Substitutions in a nanobody designed against RimM

The target is the 16S rRNA processing protein RimM from Ammoniphilus, possibly a single domain of it: MKIKRPVVVKMILTDQLRTRLKGEYEQTIKQVQIELEQLQFRSKKLLQDSAKQGPEAYRIVQERLQKEEQGRRDKLKRAYDLQNQLDLLPDGREIVHSQVESEVEVKIGDDWDKLINQTEIIIKDGIVVEIRR

The starting nanobody, numbered sequentially rather than by an antibody scheme: QVQLVESGGGLVQPGGSLRLSCAASGFTVSSRYMYWVRQAPGKGPEWLSHMSPGGGSTKYTDSVKGRFTISRDNAKNTLYLQMNSLKPDDTAVYYCVAEDEYSGLLSYWGQGTQVTVSS

Structure prediction before any mutation:
């Protein structure tokens, strides 16, 4: 019987990867800032329309818009925090980048803990340099 | 809950020594990479040193090599930074930091302890 298990992909932090990730976080920051500006424009009209329906409608819409804004501000803070960590982490450290799946065969007599133990793939500048089981 | 509490900071003259301690709770200091980071007034944070989970690998930034020593006591679940030959440029808030063992990012920070090197 075959089952799927997660495989963690880690990348070794090099100057090349550091530069790439900093650029990716900069683009995320810019995109979230645009989304916040767009939210401000939409919020003005939504609040004006809700005020015509009464103070309870206004309050409900305001609360929903505040939650949507806060979600984006939290994402912005996380992106800045991750950028700053790239400046603090020394070269050669492994960081989790992503997760993929692998198939494993389950047979009677298998050691269950070894079968499902998380396998890690270590990548340096695009090349798999280690597979940990 | 992961917690880190630094202590041992203070005022010291140039050439003096201090030993910083970082008491950890909610995890074992040998289970993940541990770091010392400092932040001088008006500057960004600076990585100083780290120690591997097994304790077999330690590294230092150039400005502190030979003067600072990272160590730990697994029985007390405590990380240390021995600082010798202190200079006025070492004046900063010193932080004990633990990586998140899942991601490898610097997720857990202590409150910091102030070190002031001044005549």
């Amino acid at each position: 019987m075959k089952i799927k298990r997660p495989v963690v992909v880690k990348m070794i932090l090099t100057d090349q990867l550091r530069t790439r990730l900093k650029g990716e976080y900069e683009q995320t920051i810019k995109q979230v800032q645009i989304e916040l500006e767009q939210l401000q424009f939409r919020s003005k009209k939504l609040l004006q329309d809700s005020a015509k329906q009464g103070p309870e409608a206004y309050r409900i819409v305001q609360e929903r818009l505040q939650k949507e804004e806060q979600g984006r501000r939290d994402k912005l803070k996380r992106a800045y925090d991750l950028q700053n960590q790239l400046d603090l982490l020394p070269d050669g450290r492994e960081i989790v980048h992503s997760q993929v799946e692998s198939e494993v065969e389950v047979k009677i007599g298998d050691d269950w803990d070894k079968l499902i133990n998380q396998t890690e793939i270590i990548i340096k500048d695009g090349i798999v340099v280690e597979i940990r089981r | 809950q992961v917690q880190l509490v630094e202590s041992g900071g203070g005022l010291v003259q140039p050439g003096g020594s201090l030993r910083l301690s970082c008491a950890a709770s909610g995890f074992t200091v040998s289970s993940r990479y541990m770091y010392w980071v400092r932040q001088a007034p008006g500057k960004g944070p600076e990585w100083l040193s780290h120690m591997s989970p097994g304790g077999g690998s330690t590294k230092y930034t150039d400005s502190v090599k030979g003067r600072f020593t990272i160590s730990r006591d697994n029985a007390k679940n405590t990380l240390y930074l021995q600082m010798n030959s202190l200079k006025p440029d070492d004046t900063a808030v010193y932080y004990c930091v633990a990586e998140d063992e899942y991601s490898g990012l610097l997720s857990y920070w202590g409150q910091g302890t102030q070190v002031t090197v001044s005549s």

All structures and binding effects here are model predictions, so experiments might show something different.

1. Status of p.Tyr33His: predicted affinity falls below that of the parent, the best design so far. In the parent, Tyr33 of CDR1 lies against the target's Arg93, whereas the histidine candidate has no reliable bound arrangement. A smaller, more polar ring may offer the arginine a poorer surface to rest on. Tyr33 stays.

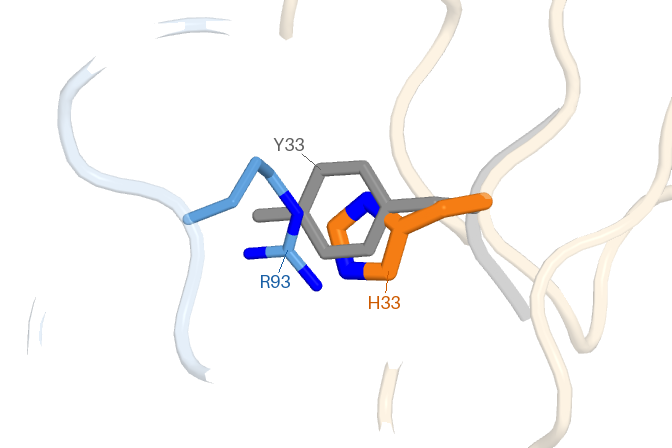
The p.Tyr33His site beside target Arg93, with the old side chain gray, the new one orange and target residues blue, as in all close-ups. Throughout, dashed lines are the polar contacts of just the one model drawn; the discussion ignores those that don't recur across predictions.

2. The p.Gly104Tyr candidate is predicted to bind far more weakly than the parent. Gly104 in CDR3 only grazes the target's Leu89, Glu94 and Ile95, and with tyrosine the complex cannot be modelled with confidence. There may be no room for a ring, or the loop may need glycine's backbone freedom. Gly104 stays.

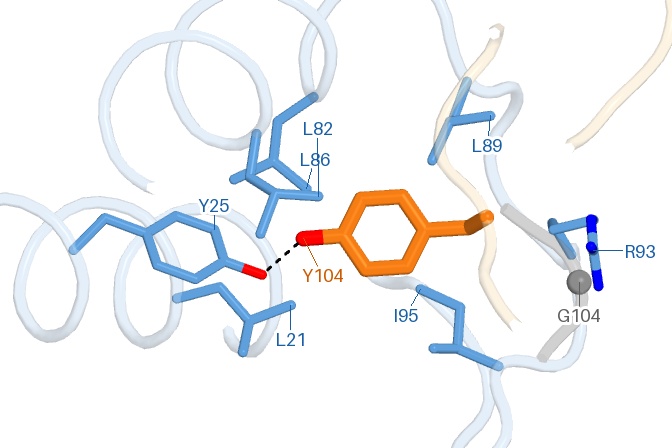
The p.Gly104Tyr site, with target residues including Leu89, Arg93 and Ile95.

3. In the p.Leu106Val candidate, predicted recognition of the target is far poorer than in the parent. Leu106 of CDR3 makes a backbone hydrogen bond to the target's Gln85 and nestles against its Leu88 and Leu89. Valine leaves the binding geometry uncertain. Although also hydrophobic, it is shorter and branches nearer the backbone, so fit probably matters as much as chemistry. Leu106 stays.

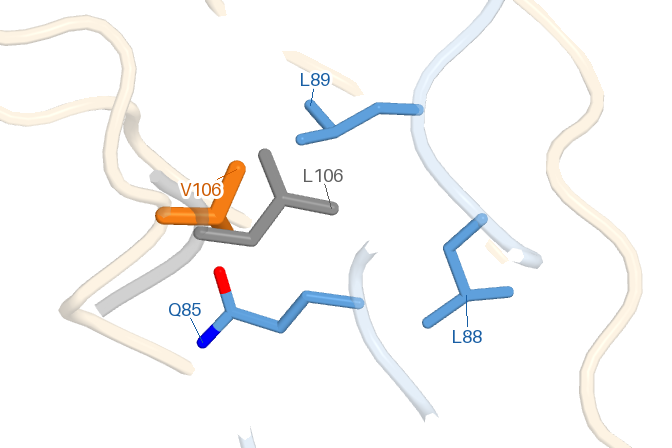
The p.Leu106Val candidate overlaid on the parent's pose, with target Gln85, Leu88 and Leu89.

4. Status of p.Tyr35Trp: predicted affinity is greatly diminished versus the parent. Tyr35 in CDR1 does double duty, covering the target's Pro90 and hydrogen bonding to its Arg93. No dependable complex emerges with tryptophan, which lacks the hydroxyl and may be too broad for the site. Tyr35 stays.

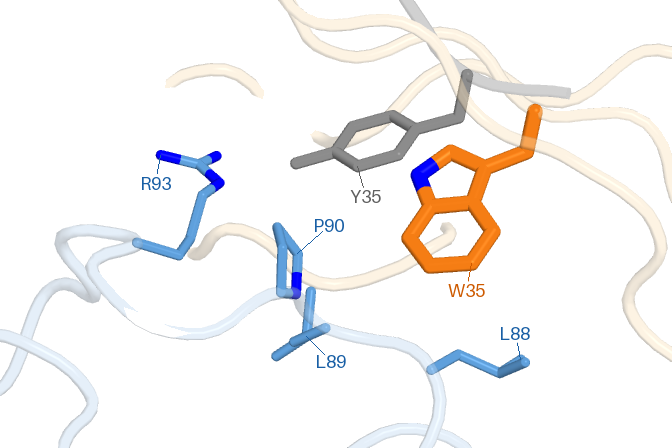
The p.Tyr35Trp site, with target Leu88, Leu89, Pro90 and Arg93.

5. The candidate combining p.Tyr33Trp, p.Tyr35Ser, p.Tyr102Leu and p.Leu105Phe is expected to bind much more weakly than the parent. It replaces both CDR1 tyrosines that meet the target's Arg93. It also alters two lightly engaged CDR3 residues, Tyr102 near the target's Val96 and Leu105 near its Gln85 and Leu89. The new contacts cannot be established, and no single substitution can be blamed. None is kept.

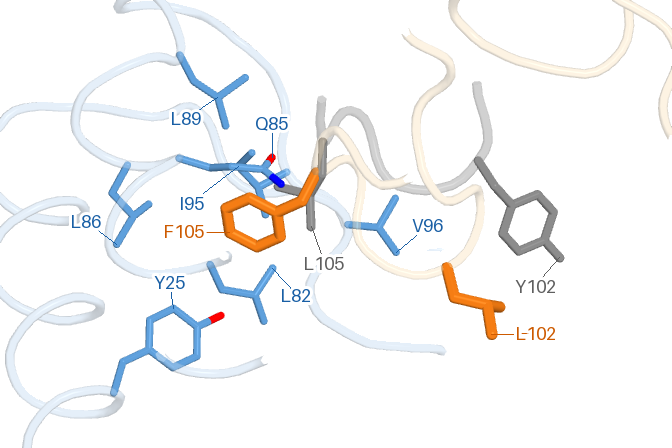
The p.Leu105Phe and p.Tyr102Leu sites, with target residues including Gln85, Leu89, Ile95 and Val96.

6. In the p.Leu105Tyr candidate, predicted recognition is about equal to the parent's. The binder's Leu105 only brushes the target's Leu82, Gln85, Leu89 and Ile95. Tyrosine settles against all of them and adds a hydrogen bond to the target's Tyr25. The position evidently accepts a ring, but the contacts do not explain why the closer fit brings no gain. Leu105 stays.

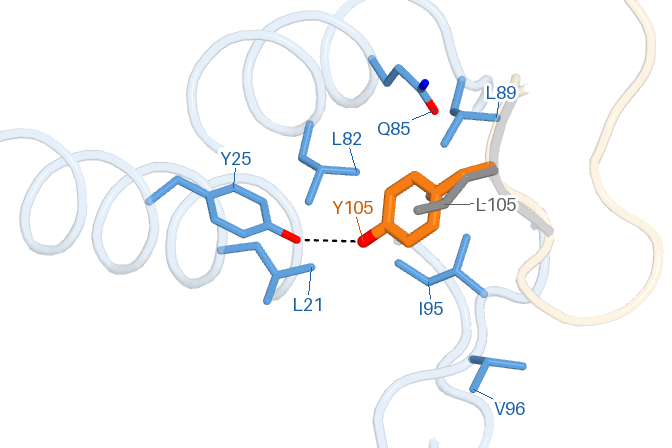
The p.Leu105Tyr site, with target residues including Tyr25, Leu82, Gln85, Leu89 and Ile95.

7. Status of p.Tyr33Ser, p.Tyr35Phe, p.Leu106Lys and p.Ser107Tyr together: predicted affinity is far below the parent's. The binder gives up the ring at 33 and the hydroxyl at 35, both of which meet the target's Arg93. It also puts a charge where Leu106 meets the target's leucines, and adds bulk where Ser107 skims the target's Gln85. Any of these could account for the lack of a well-defined complex, and all are dropped.

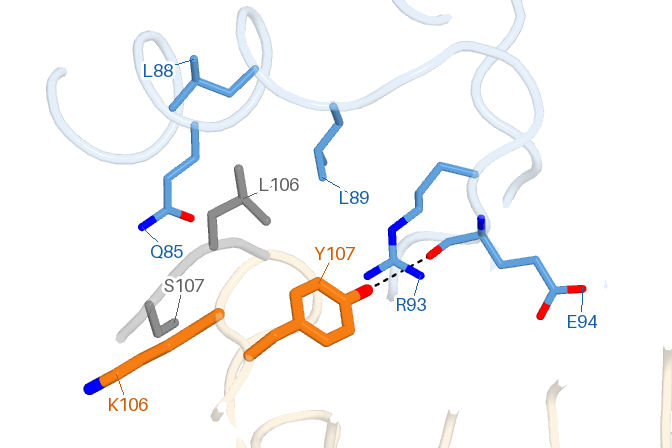
The p.Leu106Lys and p.Ser107Tyr sites, with target residues including Gln85, Leu88 and Leu89.

8. The p.Asp100Asn candidate is predicted to bind more strongly than the parent. Neither aspartate nor asparagine at this CDR3 position touches the target consistently, so direct contacts do not explain the gain. Removing a negative charge between the binder's Glu99 and Glu101 may ease repulsion within the loop. This candidate becomes the parent.

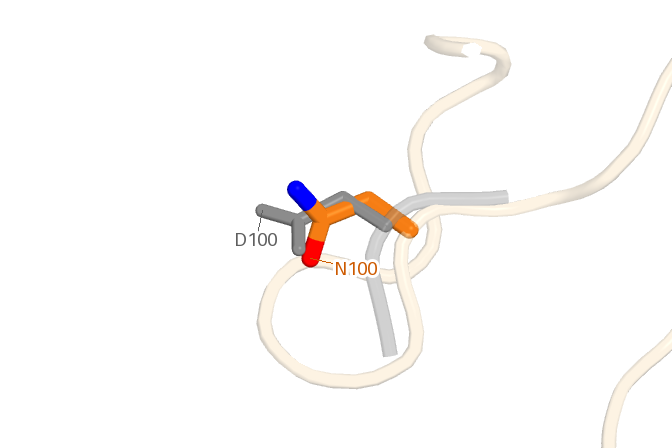
The p.Asp100Asn site, with no target residue close enough to draw.

9. In the p.Leu106Tyr candidate, predicted recognition is much poorer than in the parent. The snug contact of the binder's Leu106 with the target's Leu88 and Leu89 gives way to an unresolved binding mode. With both a smaller and a larger side chain faring badly on their own, this patch seems to require leucine's particular shape. Leu106 stays.

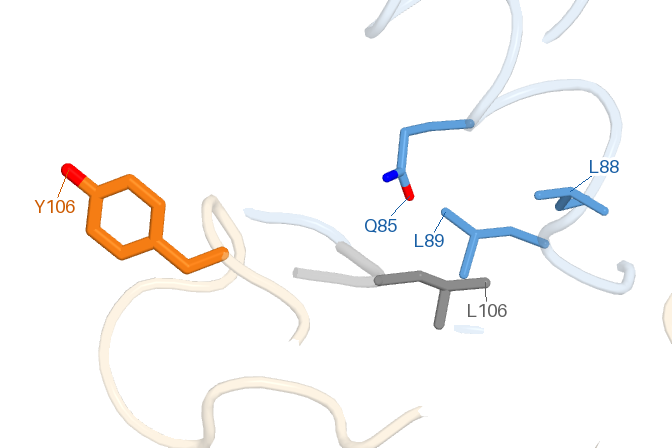
The p.Leu106Tyr candidate overlaid on the parent's pose, with target Gln85, Leu88 and Leu89.

10. Status of p.Tyr35Trp, now on the parent carrying Asn100: predicted affinity is again greatly diminished. The binder's Tyr35 still rests on the target's Pro90 and bonds to its Arg93, while tryptophan again yields no trustworthy complex. The same result in two backgrounds strengthens the inference that this site needs tyrosine's size, its hydroxyl or both. Tyr35 stays.

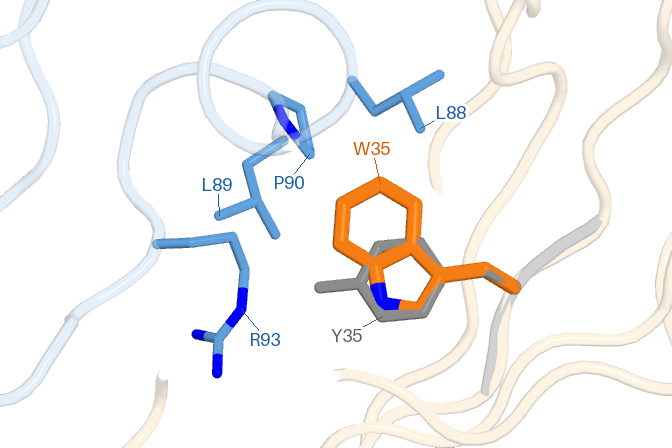
The p.Tyr35Trp candidate overlaid on the parent's pose, with target Leu88, Leu89, Pro90 and Arg93.

11. The p.Ser103Trp candidate is expected to bind far more weakly than the parent. Ser103 of CDR3 forms a backbone-to-backbone hydrogen bond with Val96, in a strand of the target. The tryptophan candidate cannot be placed reliably. Such a bond needs no particular side chain, but it does need the chains to come close, which a bulky indole may prevent. Ser103 stays.

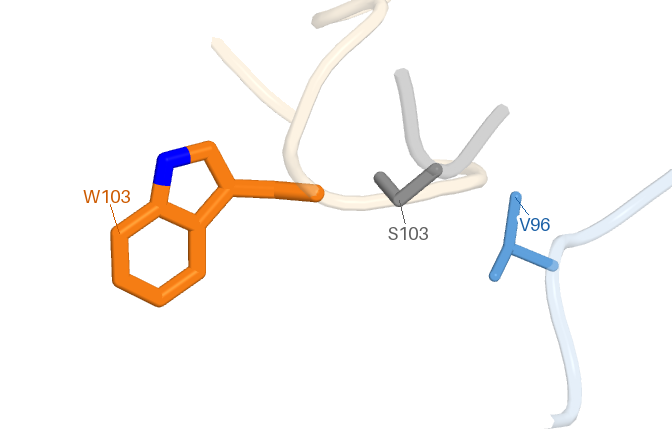
The p.Ser103Trp candidate overlaid on the parent's pose, with target Val96.

12. In the p.Tyr102Trp candidate, predicted recognition matches the parent's. In the current parent, Tyr102 of CDR3 leans on the target's Val96, and tryptophan does the same. The larger ring seems to be accommodated without adding anything useful, in contrast to the same side chain one position along. Tyr102 stays.

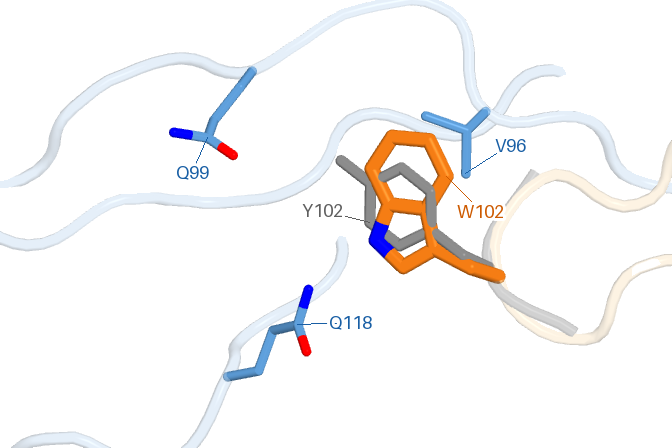
The p.Tyr102Trp site, with target Val96, Gln99 and Gln118.

13. Status of p.His50Tyr: predicted affinity is improved over the parent. His50 in CDR2 contacts the target's Pro90, and tyrosine keeps that contact while also reaching its Arg93. Aromatic faces suit both proline rings and arginine's flat, charged end, so the longer side chain plausibly covers this target loop and the adjoining strand more fully. This candidate becomes the parent.

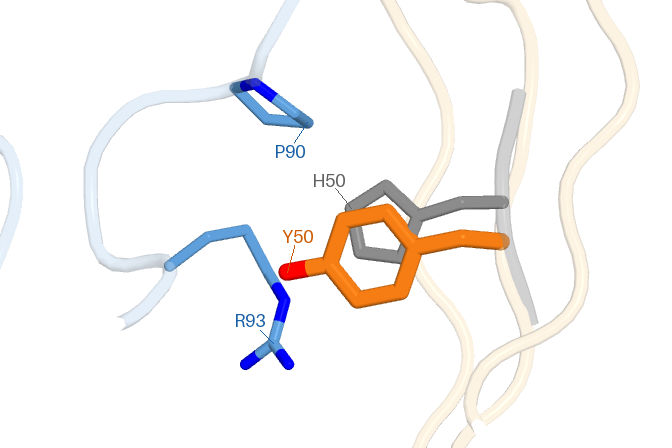
The p.His50Tyr site, with target Pro90 and Arg93.

14. The p.Ser103Thr candidate is expected to bind on par with the parent. The binder's backbone hydrogen bond to the target's Val96 persists with threonine. An extra methyl group is tolerated where tryptophan is not, which suggests that the side chain mainly needs to stay out of the way. The parent is unchanged.

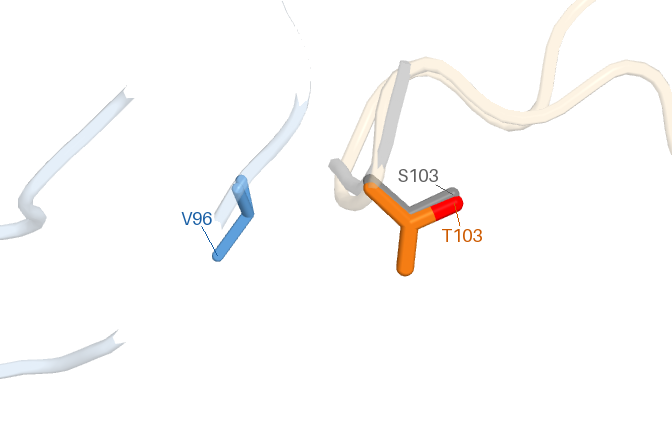
The p.Ser103Thr site, with target Val96.

15. In the candidate combining p.Thr58Ala, p.Glu101Lys, p.Tyr102Asp and p.Ser103Thr, predicted recognition is improved over the parent. Binder positions 58 in CDR2 and 101 in CDR3 make no lasting target contact before or after. Asp102 only grazes the target's Val96, as Tyr102 does in this parent, and Thr103 keeps the backbone bond to it. The salt bridge between the binder's Glu99 and the target's Arg93 is lost. These contacts do not explain the gain, and no one substitution can take the credit, though p.Ser103Thr alone is neutral. All four are kept.

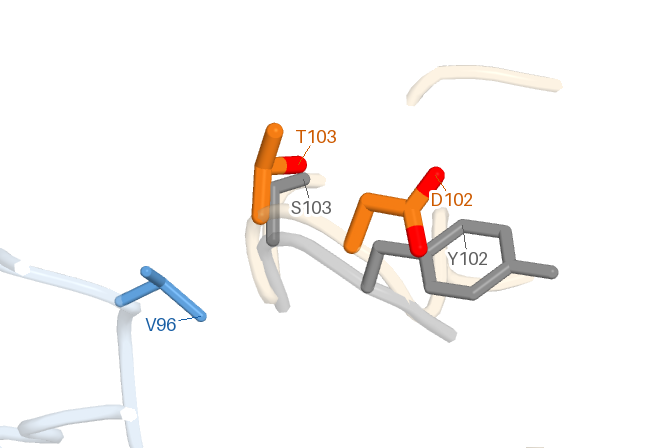
The p.Ser103Thr and p.Tyr102Asp sites, with target Val96.

The best design overall carries p.His50Tyr, p.Thr58Ala, p.Asp100Asn, p.Glu101Lys, p.Tyr102Asp and p.Ser103Thr. It is predicted to bind far better than the starting nanobody, with moderate confidence in the modelled interface.

Its sequence: QVQLVESGGGLVQPGGSLRLSCAASGFTVSSRYMYWVRQAPGKGPEWLSYMSPGGGSAKYTDSVKGRFTISRDNAKNTLYLQMNSLKPDDTAVYYCVAENKDTGLLSYWGQGTQVTVSS

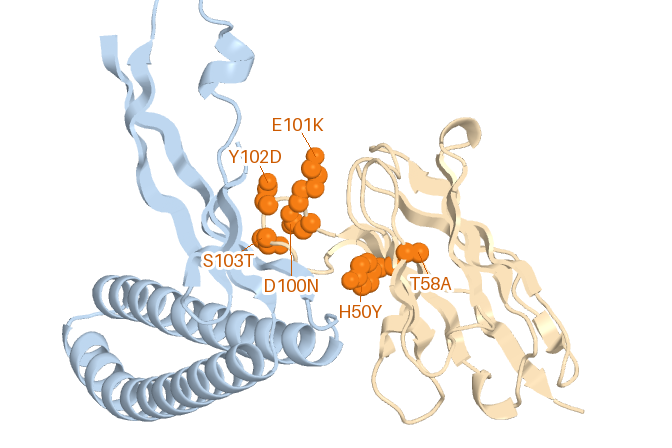
The whole final complex, with the target pale blue, the binder pale orange and side chains that differ from the start as orange spheres.

Around the target's Pro90 and Arg93, the predictions favor tyrosines at binder positions 33, 35 and 50. In the final model, all three meet Arg93, with Tyr33 and Tyr35 hydrogen bonding to it, while Tyr35, Tyr50 and framework Trp47 cover Pro90. The binder's Glu99 salt bridge to that arginine appears dispensable.

The target's Leu88 and Leu89 call for a well-fitted hydrophobic partner, supplied by the binder's Leu106, whose backbone also bonds to the target's Gln85. Framework Val37, Trp47 and Trp109 surround Leu88 too, though none is varied here. Near the target's strand, the predictions favor glycine at binder position 104 and a small serine or threonine at 103, preserving the backbone bond to Val96. Binder positions 102 and 105 are more permissive, and asparagine is preferred to aspartate at 100 despite lacking steady contact.

The predictions argue against bulky rings at binder positions 103 and 104, histidine at 33, tryptophan at 35, and resizing Leu106 in either direction.